# A minibinder for co-chaperonin GroES

Our target was the co-chaperonin GroES from Leptospira borgpetersenii serovar Hardjo-bovis.

Target sequence: MASIKPLGDRVLVEPRQEAEEKIGSIFVPDTAKEKPQEGKVVEIGSGKYEDGKLVPLEVKVGDTVLYGKYSGTEIKSEGKEYLIIRESDILAVVKK

Starting binder: SLPAAAAVRAFVRQATRFFKYYLRRYRAAGELTPEVYEDLREAFVAGIRRSVRRRIRSPRARRRLFREGVRKLDAGGEEVLREQ

A model of the two together, with the target as the first chain:
């Protein structure tokens, strides 16, 4: 269980493990350089300030997000790997 | 500024690569319908919009870079559709 609350425009993501997450996937030939990184949003920050006003994040807890291989900062908590990334580094949100 | 615009364009390139990857994945599964295509496209367009808004202050530059980004994304999608 994550005990980390991201601040501001940051999002806490649990990266998806390939061996665990073949649901709906077919076996498509894949090069490592073409494969995007996927993760589930487990916590979100309070938002970002624009022109002095707090704008909430578009991303919500439970969303699956796609991000680049070197995005964000890895954090380990209770044996699980997490990633803190900025909302602006999320390439796409796949709704449940 | 030039560094900010370059960051947006790099983001767009990565978004386009991922968009194409997922289109191919759905196609291989026999599940690539117009609805799925549009849902994926809208997700990546939203990502481009976030990148532009975060990095670019000028409204005129925002519109230009957003339209440029969407055009590149769409060209990538069309490339996948032609691969048959």
């Amino acid at each position: 269980m994550a005990s980390i609350k991201p601040l501001g425009d940051r999002v806490l993501v649990e990266p998806r493990q390939e061996a665990e997450e073949k649901i709906g996937s077919i076996f498509v030939p894949d090069t490592a350089k073409e494969k995007p990184q996927e993760g589930k949003v487990v916590e979100i920050g309070s938002g970002k300030y624009e022109d002095g006003k707090l704008v909430p994040l578009e991303v919500k807890v439970g969303d699956t997000v796609l991000y680049g291989k070197y995005s964000g900062t890895e954090i380990k908590s209770e044996g699980k790997e997490y990633l803190i990334i900025r909302e602006s580094d999320i390439l796409a949100v796949v709704k449940k | 500024s030039l560094p900010a615009a370059a960051a947006v364009r790099a983001f767009v390139r990565q978004a386009t690569r991922f968009f194409k990857y997922y289109l191919r994945r759905y196609r291989a599964a026999g599940e690539l319908t117009p609805e799925v295509y549009e849902d994926l496209r809208e997700a990546f367009v939203a990502g481009i919009r976030r990148s532009v808004r975060r990095r670019i202050r000028s409204p005129r530059a925002r519109r230009r870079l957003f339209r440029e980004g969407v055009r590149k994304l769409d060209a990538g999608g069309e490339e996948v559709l032609r691969e048959q």

The structures and binding effects here were predicted, not measured, so experiments might tell a different story.

## Around the target's L91

We began with F11Q+S51N, and the predicted binding verdict was unfavorable. Binder F11, on helix 1, had rested against target D89, I90 and L91, while S51, on helix 2, only grazed target S88. The variant could not be placed reliably. Losing a hydrophobic ring may have mattered, but the edits came together. The starting design remained our template, the best so far.

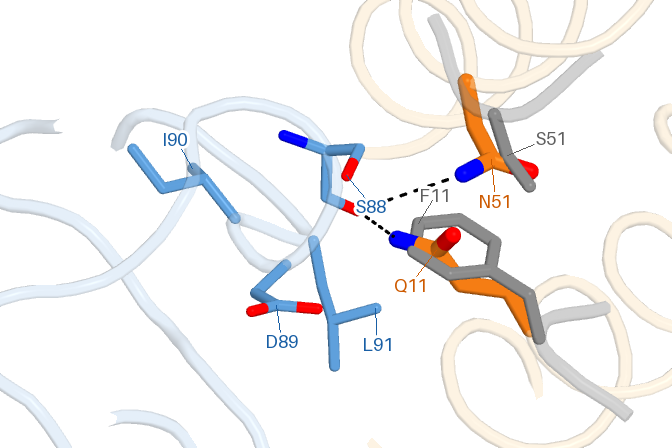
F11Q+S51N near target S88, D89, I90 and L91, with old side chains gray, new ones orange and target residues blue. These views use one predicted model apiece and draw its polar contacts as dashes; the description keeps to bonds found in a majority of the models.

Where F18T was made, the binder's predicted affinity climbed. On helix 1, F18 had spread across target P36, Y67, G68 and L91; the smaller threonine kept just P36 and L91. Perhaps the ring had been an awkward fit, though the contacts alone did not explain the gain. This became the template.

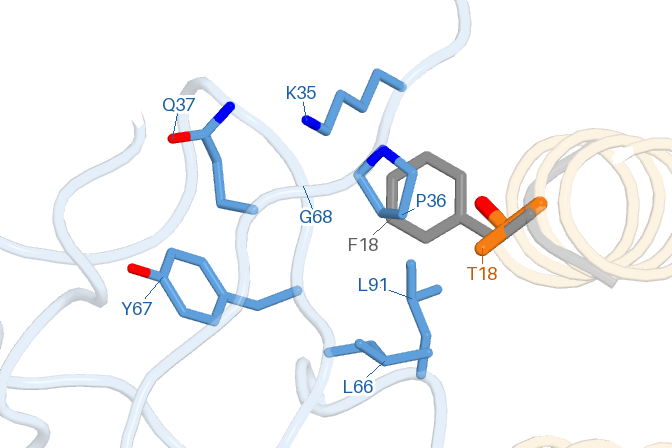
F18T beside target P36, Y67, G68 and L91.

Next came F11H+R54A, which greatly improved modelled binding. Binder H11 kept the contact with target L91 but gave up D89 and I90. On helix 2, R54 had leaned on target S88, close to the positive K48 and R86, whereas alanine only brushed S88. Relief of charge repulsion was plausible, although this step could not divide the credit. Both edits entered the template.

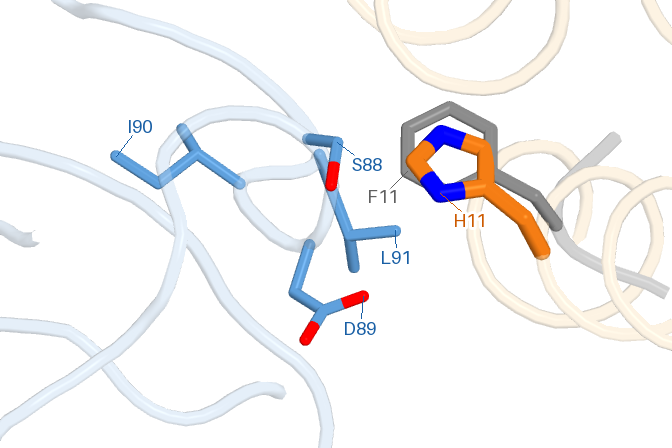
F11H beside target S88, D89, I90 and L91.

## Along the target's E34 to P36 loop

What A5E+Y21W did, basically, was leave predicted binding about where it was. Both sat on helix 1, where position 5 made no lasting target contact with either side chain. Binder Y21 had lain against target K35 and P36, and the larger tryptophan reached E34 too, without evident benefit. The template stayed.

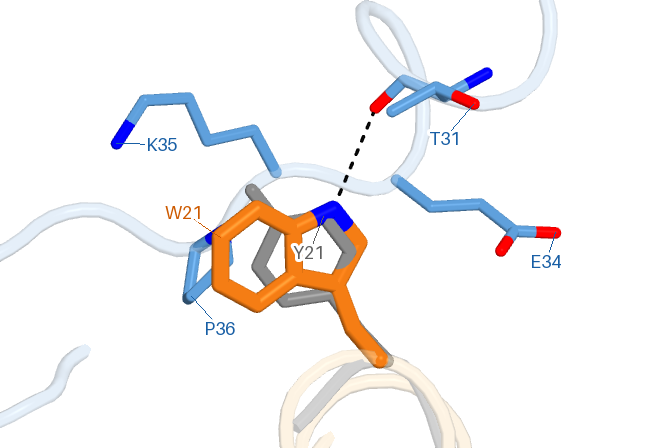
Y21W beside target T31, E34, K35 and P36.

In this binder, Y21W+F44L did not appreciably alter computed binding. Binder W21 again covered target E34 through P36, now adding a hydrogen bond to the backbone of T31. On helix 2, leucine met target L91 and A92, just as F44 had. Neither edit was carried forward.

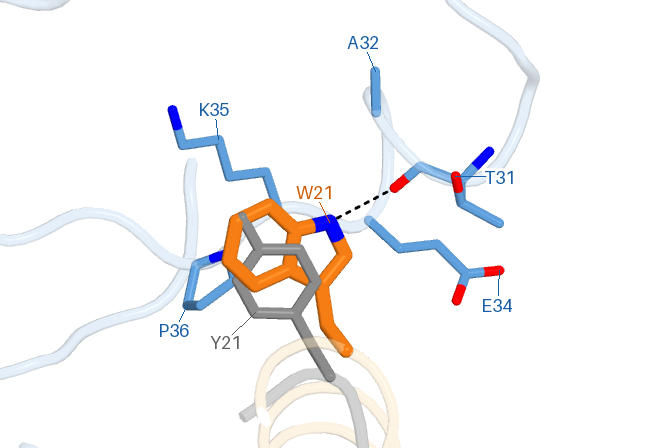
Y21W with target T31, A32, E34, K35 and P36.

## The target's E58 and its E87 to V93 stretch

As for H11K+Q14A+F44V+R55S, it sharply weakened predicted affinity. Binder H11, Q14 and F44 had all gathered on target L91, and R55 on helix 2 had formed a salt bridge with target D89. No trustworthy arrangement emerged afterward. Thinning the packing while removing a charge pair may have been too much, and the template stood.

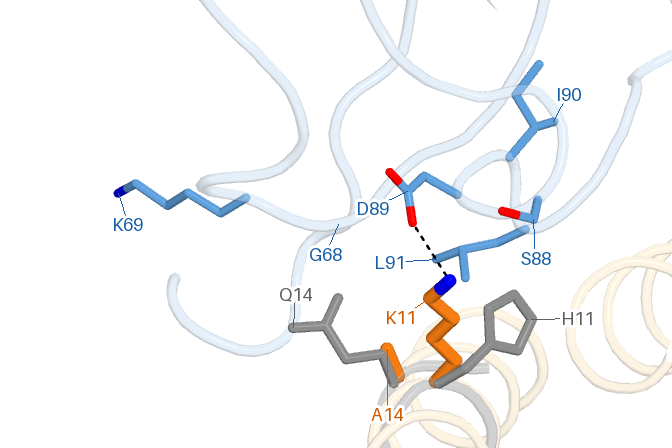
H11K+Q14A near target G68, D89 and L91.

Looking at H11R+R50I, the computed verdict on binding was unfavorable. On helix 2, R50 had lain along target E58 and E87, pairing its charge with E58 and hydrogen-bonding to the backbone of I90. Isoleucine kept only the packing. Binder R11 bonded to the backbone of target S88 and bridged to D89, but binder R55 lost its own bridge there, and F44 left target L91. New contacts, including those with target V93, apparently did not compensate. We kept the template.

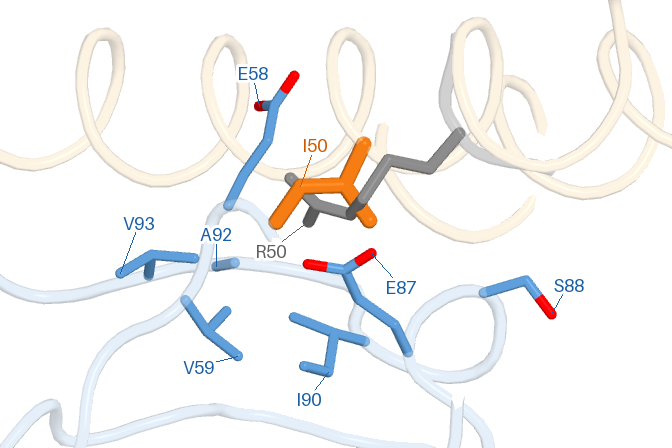
R50I among target E58, E87, I90 and V93.

Where A5E+T18F+R50I+A54R was made, predicted affinity was roughly preserved. Binder I50 again lacked the arginine's polar bonds, and E5 remained unengaged. But the binder shifted: its restored R54 formed a salt bridge with target E87, its R49 paired with target E58, and its F18 met target P36, G68 and L91. These contacts may have offset the loss, suggesting that the cost of a residue like R54 depended on the pose. The template was unchanged.

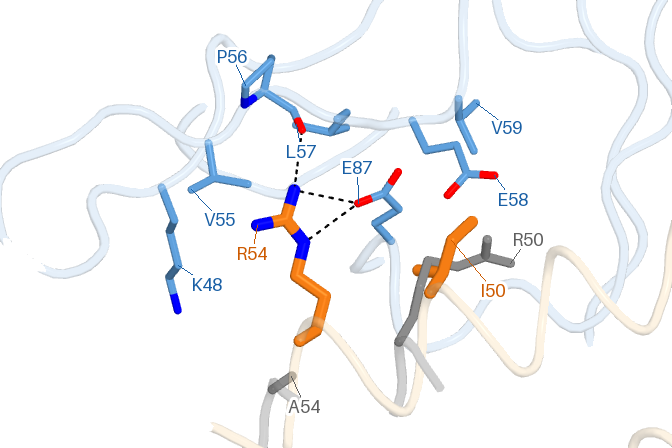
R50I+A54R near target K48, P56, E58 and E87.

## The surface spanning the target's P36, G68 and A92

Then came Q14E+Y21W, which tended to leave modelled binding alone. On helix 1, glutamate, similar in size to glutamine, retained target L91 and added G68, but formed no salt bridge. Binder W21 extended the tyrosine's footprint to target T31 and E34, again with the backbone hydrogen bond. Touching more surface was not enough to replace the template.

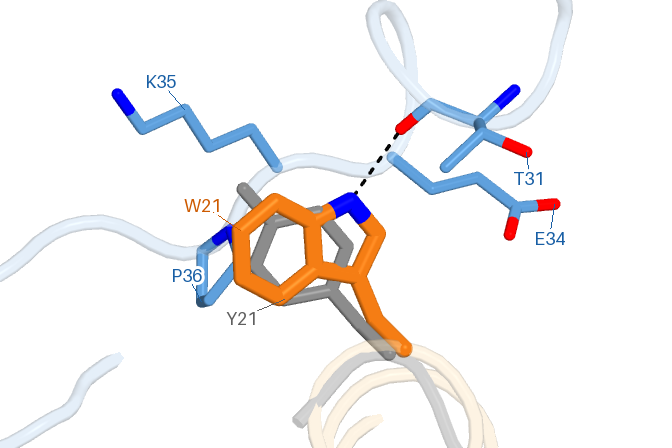
Y21W against target T31, E34, K35 and P36.

What F44L did on its own was leave expected binding much as it was. Both side chains sat against target L91 and A92, so this hydrophobic patch seemed not to require an aromatic ring. The template kept F44.

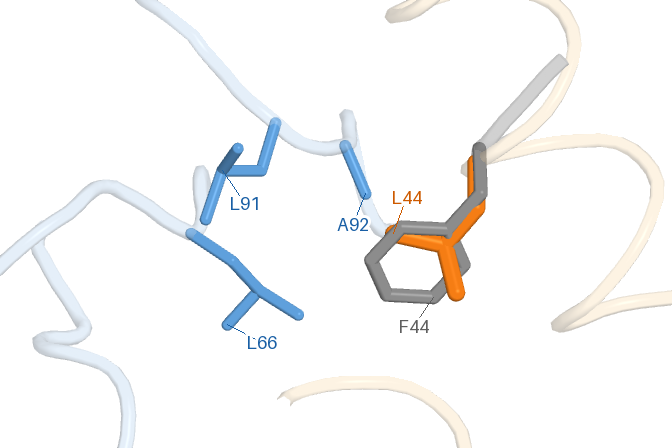
F44L beside target L66, L91 and A92.

In this binder, A15S+A43E made little difference to predicted binding. Position 15, on helix 1, skimmed target L91 as either alanine or serine. On helix 2, glutamate settled against target V93, which A43 had only brushed, and binder T18 picked up target L66. These marginal positions seemed to tolerate the polar replacements, but neither was kept.

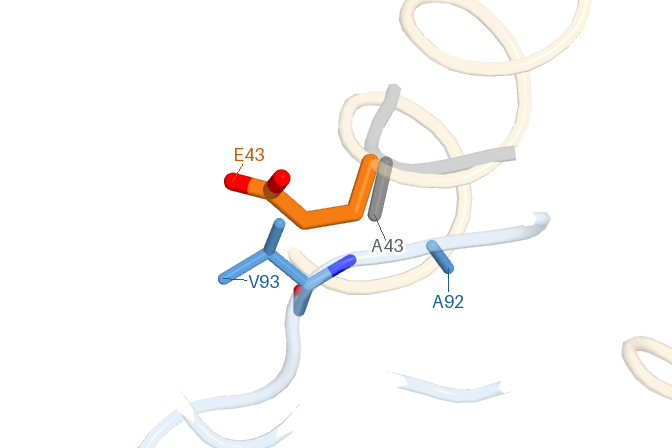
A43E beside target A92 and V93.

As for H11W+Y21L+A43K+S51Q, it greatly weakened computed affinity. Binder H11 had touched target L91, and Y21 the target's K35 and P36, while A43 and S51 had made only glancing contact. Three side chains grew, so crowding was possible, but without a dependable model of the complex no single edit could be blamed. The template held.

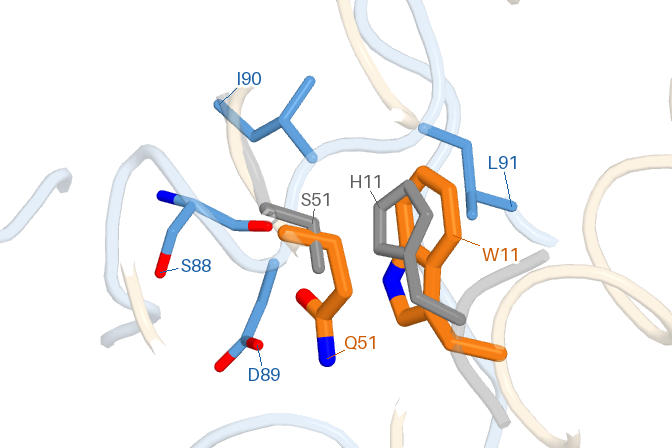
H11W+S51Q near target S88, D89, I90 and L91.

Looking at F44D, the predicted binding verdict was strongly unfavorable. The ring that had covered target L91 and A92 became a short, charged side chain, and the binder no longer found a convincing placement. Burying a carboxylate without a partner costs energy. Since leucine had been tolerated, hydrophobic character seemed to be what mattered here. F44 stayed.

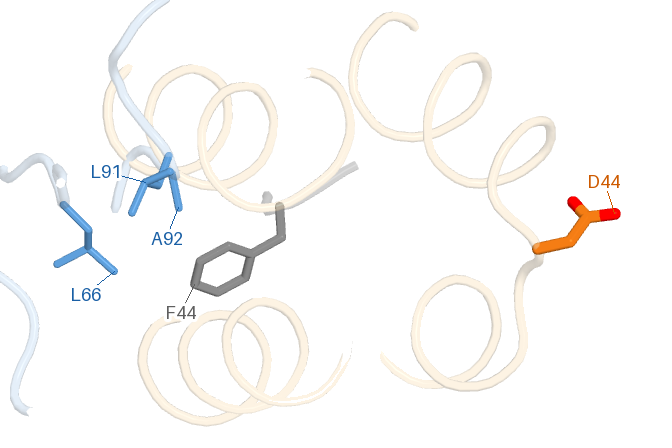
F44D near target L66, L91 and A92, with the variant laid onto the earlier design's pose.

## Between the target's P36 and L66

Where K20A+Y21W+Y22K+R27I was made, all on helix 1, modelled affinity climbed. Binder W21 added target E34 to K35 and P36. Binder Y22 had touched target P36 and L66 and hydrogen-bonded to E38; lysine kept only L66. Positions 20 and 27 had no stable target contact before or after. Earlier combinations containing Y21W had been neutral, and the contacts did not explain this gain. All four edits entered the template.

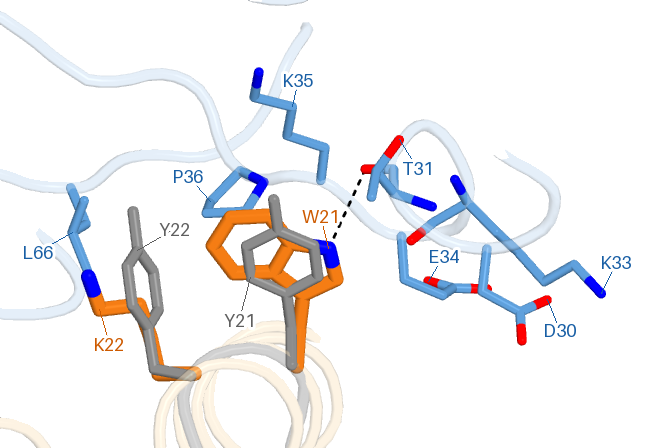
Y21W+Y22K beside target E34, K35, P36 and L66.

## The target's acidic E58, E87 and D89

The next step was H11R+W21Y+R25E+R50I, which left predicted binding about the same. Binder I50 lost the bonds to target E58 and I90, and R11 replaced R55 as the partner of target D89. Binder Y21 covered target T31 and E34 through P36, while position 25 lost a faint touch on target E21. Binder A43 gained a backbone hydrogen bond with target V93. Why H11R+R50I was tolerated in this company remained unclear, and the template stayed.

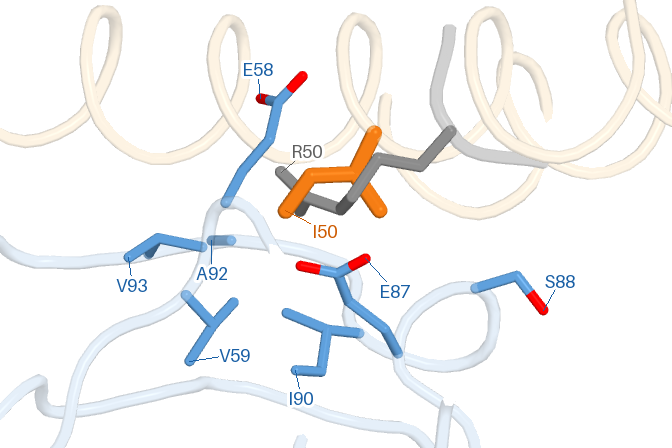
R50I near target E58, E87, I90 and V93.

What H11M+A43S+R50T+R55T did was greatly reduce computed binding. Binder M11 still met target L91, and S43 made a backbone hydrogen bond with target V93. But T50 kept only target E87, and T55 merely grazed target S88. Short, neutral threonines could not replace the salt bridges to target E58 and D89, a likely reason for the drop. None of these edits was kept.

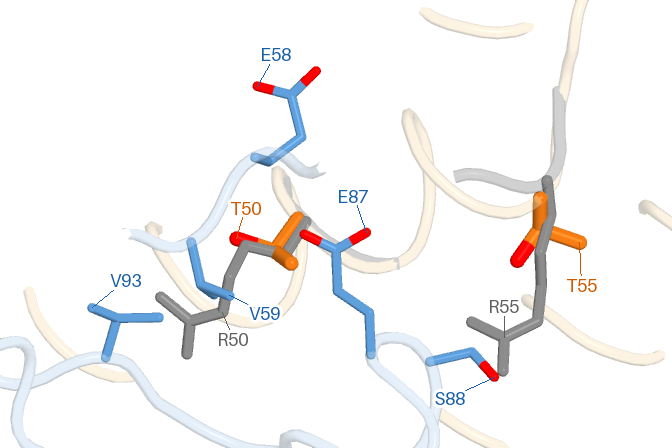
R50T+R55T near target E58, E87 and S88, with the old binder laid onto the new pose.

In this binder, R50W+A54L severely reduced predicted binding. Tryptophan removed the charge that had paired with target E58, and leucine added bulk where binder A54 had just reached target S88. No reliable complex resulted, perhaps because two large hydrophobic groups suited this polar patch poorly. The template was retained.

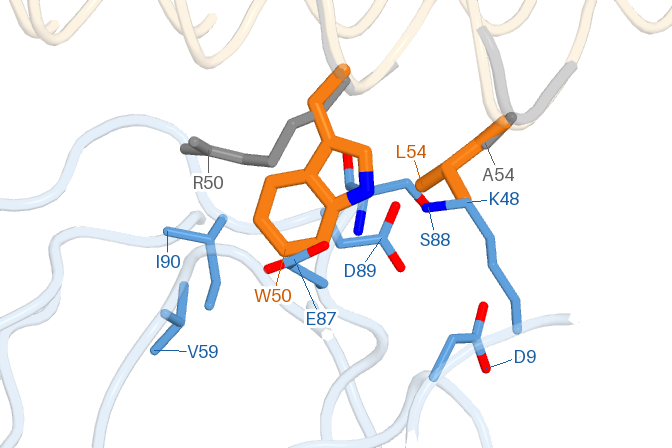
R50W+A54L near target E87, S88 and I90, with the variant laid onto the earlier design's pose.

## The whole interface

The best design carried F11H+F18T+K20A+Y21W+Y22K+R27I+R54A. It had a confidently modelled interface and was predicted to bind far better than the start.

Final binder: SLPAAAAVRAHVRQATRTFAWKLRRYIAAGELTPEVYEDLREAFVAGIRRSVRARIRSPRARRRLFREGVRKLDAGGEEVLREQ

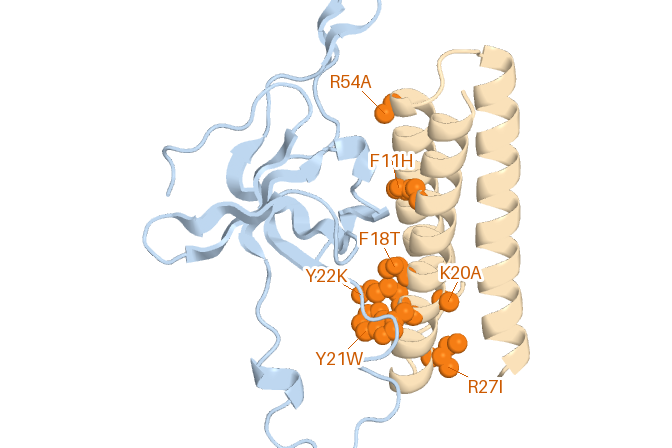
The final complex, with the target pale blue, the binder pale orange and side chains that differ from the start as orange spheres.

So what did this target want? The predictions favored a hydrophobic side chain at binder position 44, phenylalanine or leucine, against target L91 and A92, with binder H11, Q14 and a compact T18 also surrounding L91. Along target E34 to P36, either tyrosine or tryptophan served at binder position 21, with neighboring K22 resting on target L66.

At the acidic patch, they favored long, positive side chains: binder R50 for target E58, and binder R55 for target D89. Losing R50 was tolerated only in some combinations. Alanine suited binder position 54, near the target's positive K48 and R86, though its benefit was never separated from that of F11H.

The predictions argued most clearly against aspartate at binder position 44. From combined edits, they also argued against thinning several contacts around target L91 at once, shortening both salt-bridging arginines, and placing bulky hydrophobic residues at binder positions 50 and 54 together.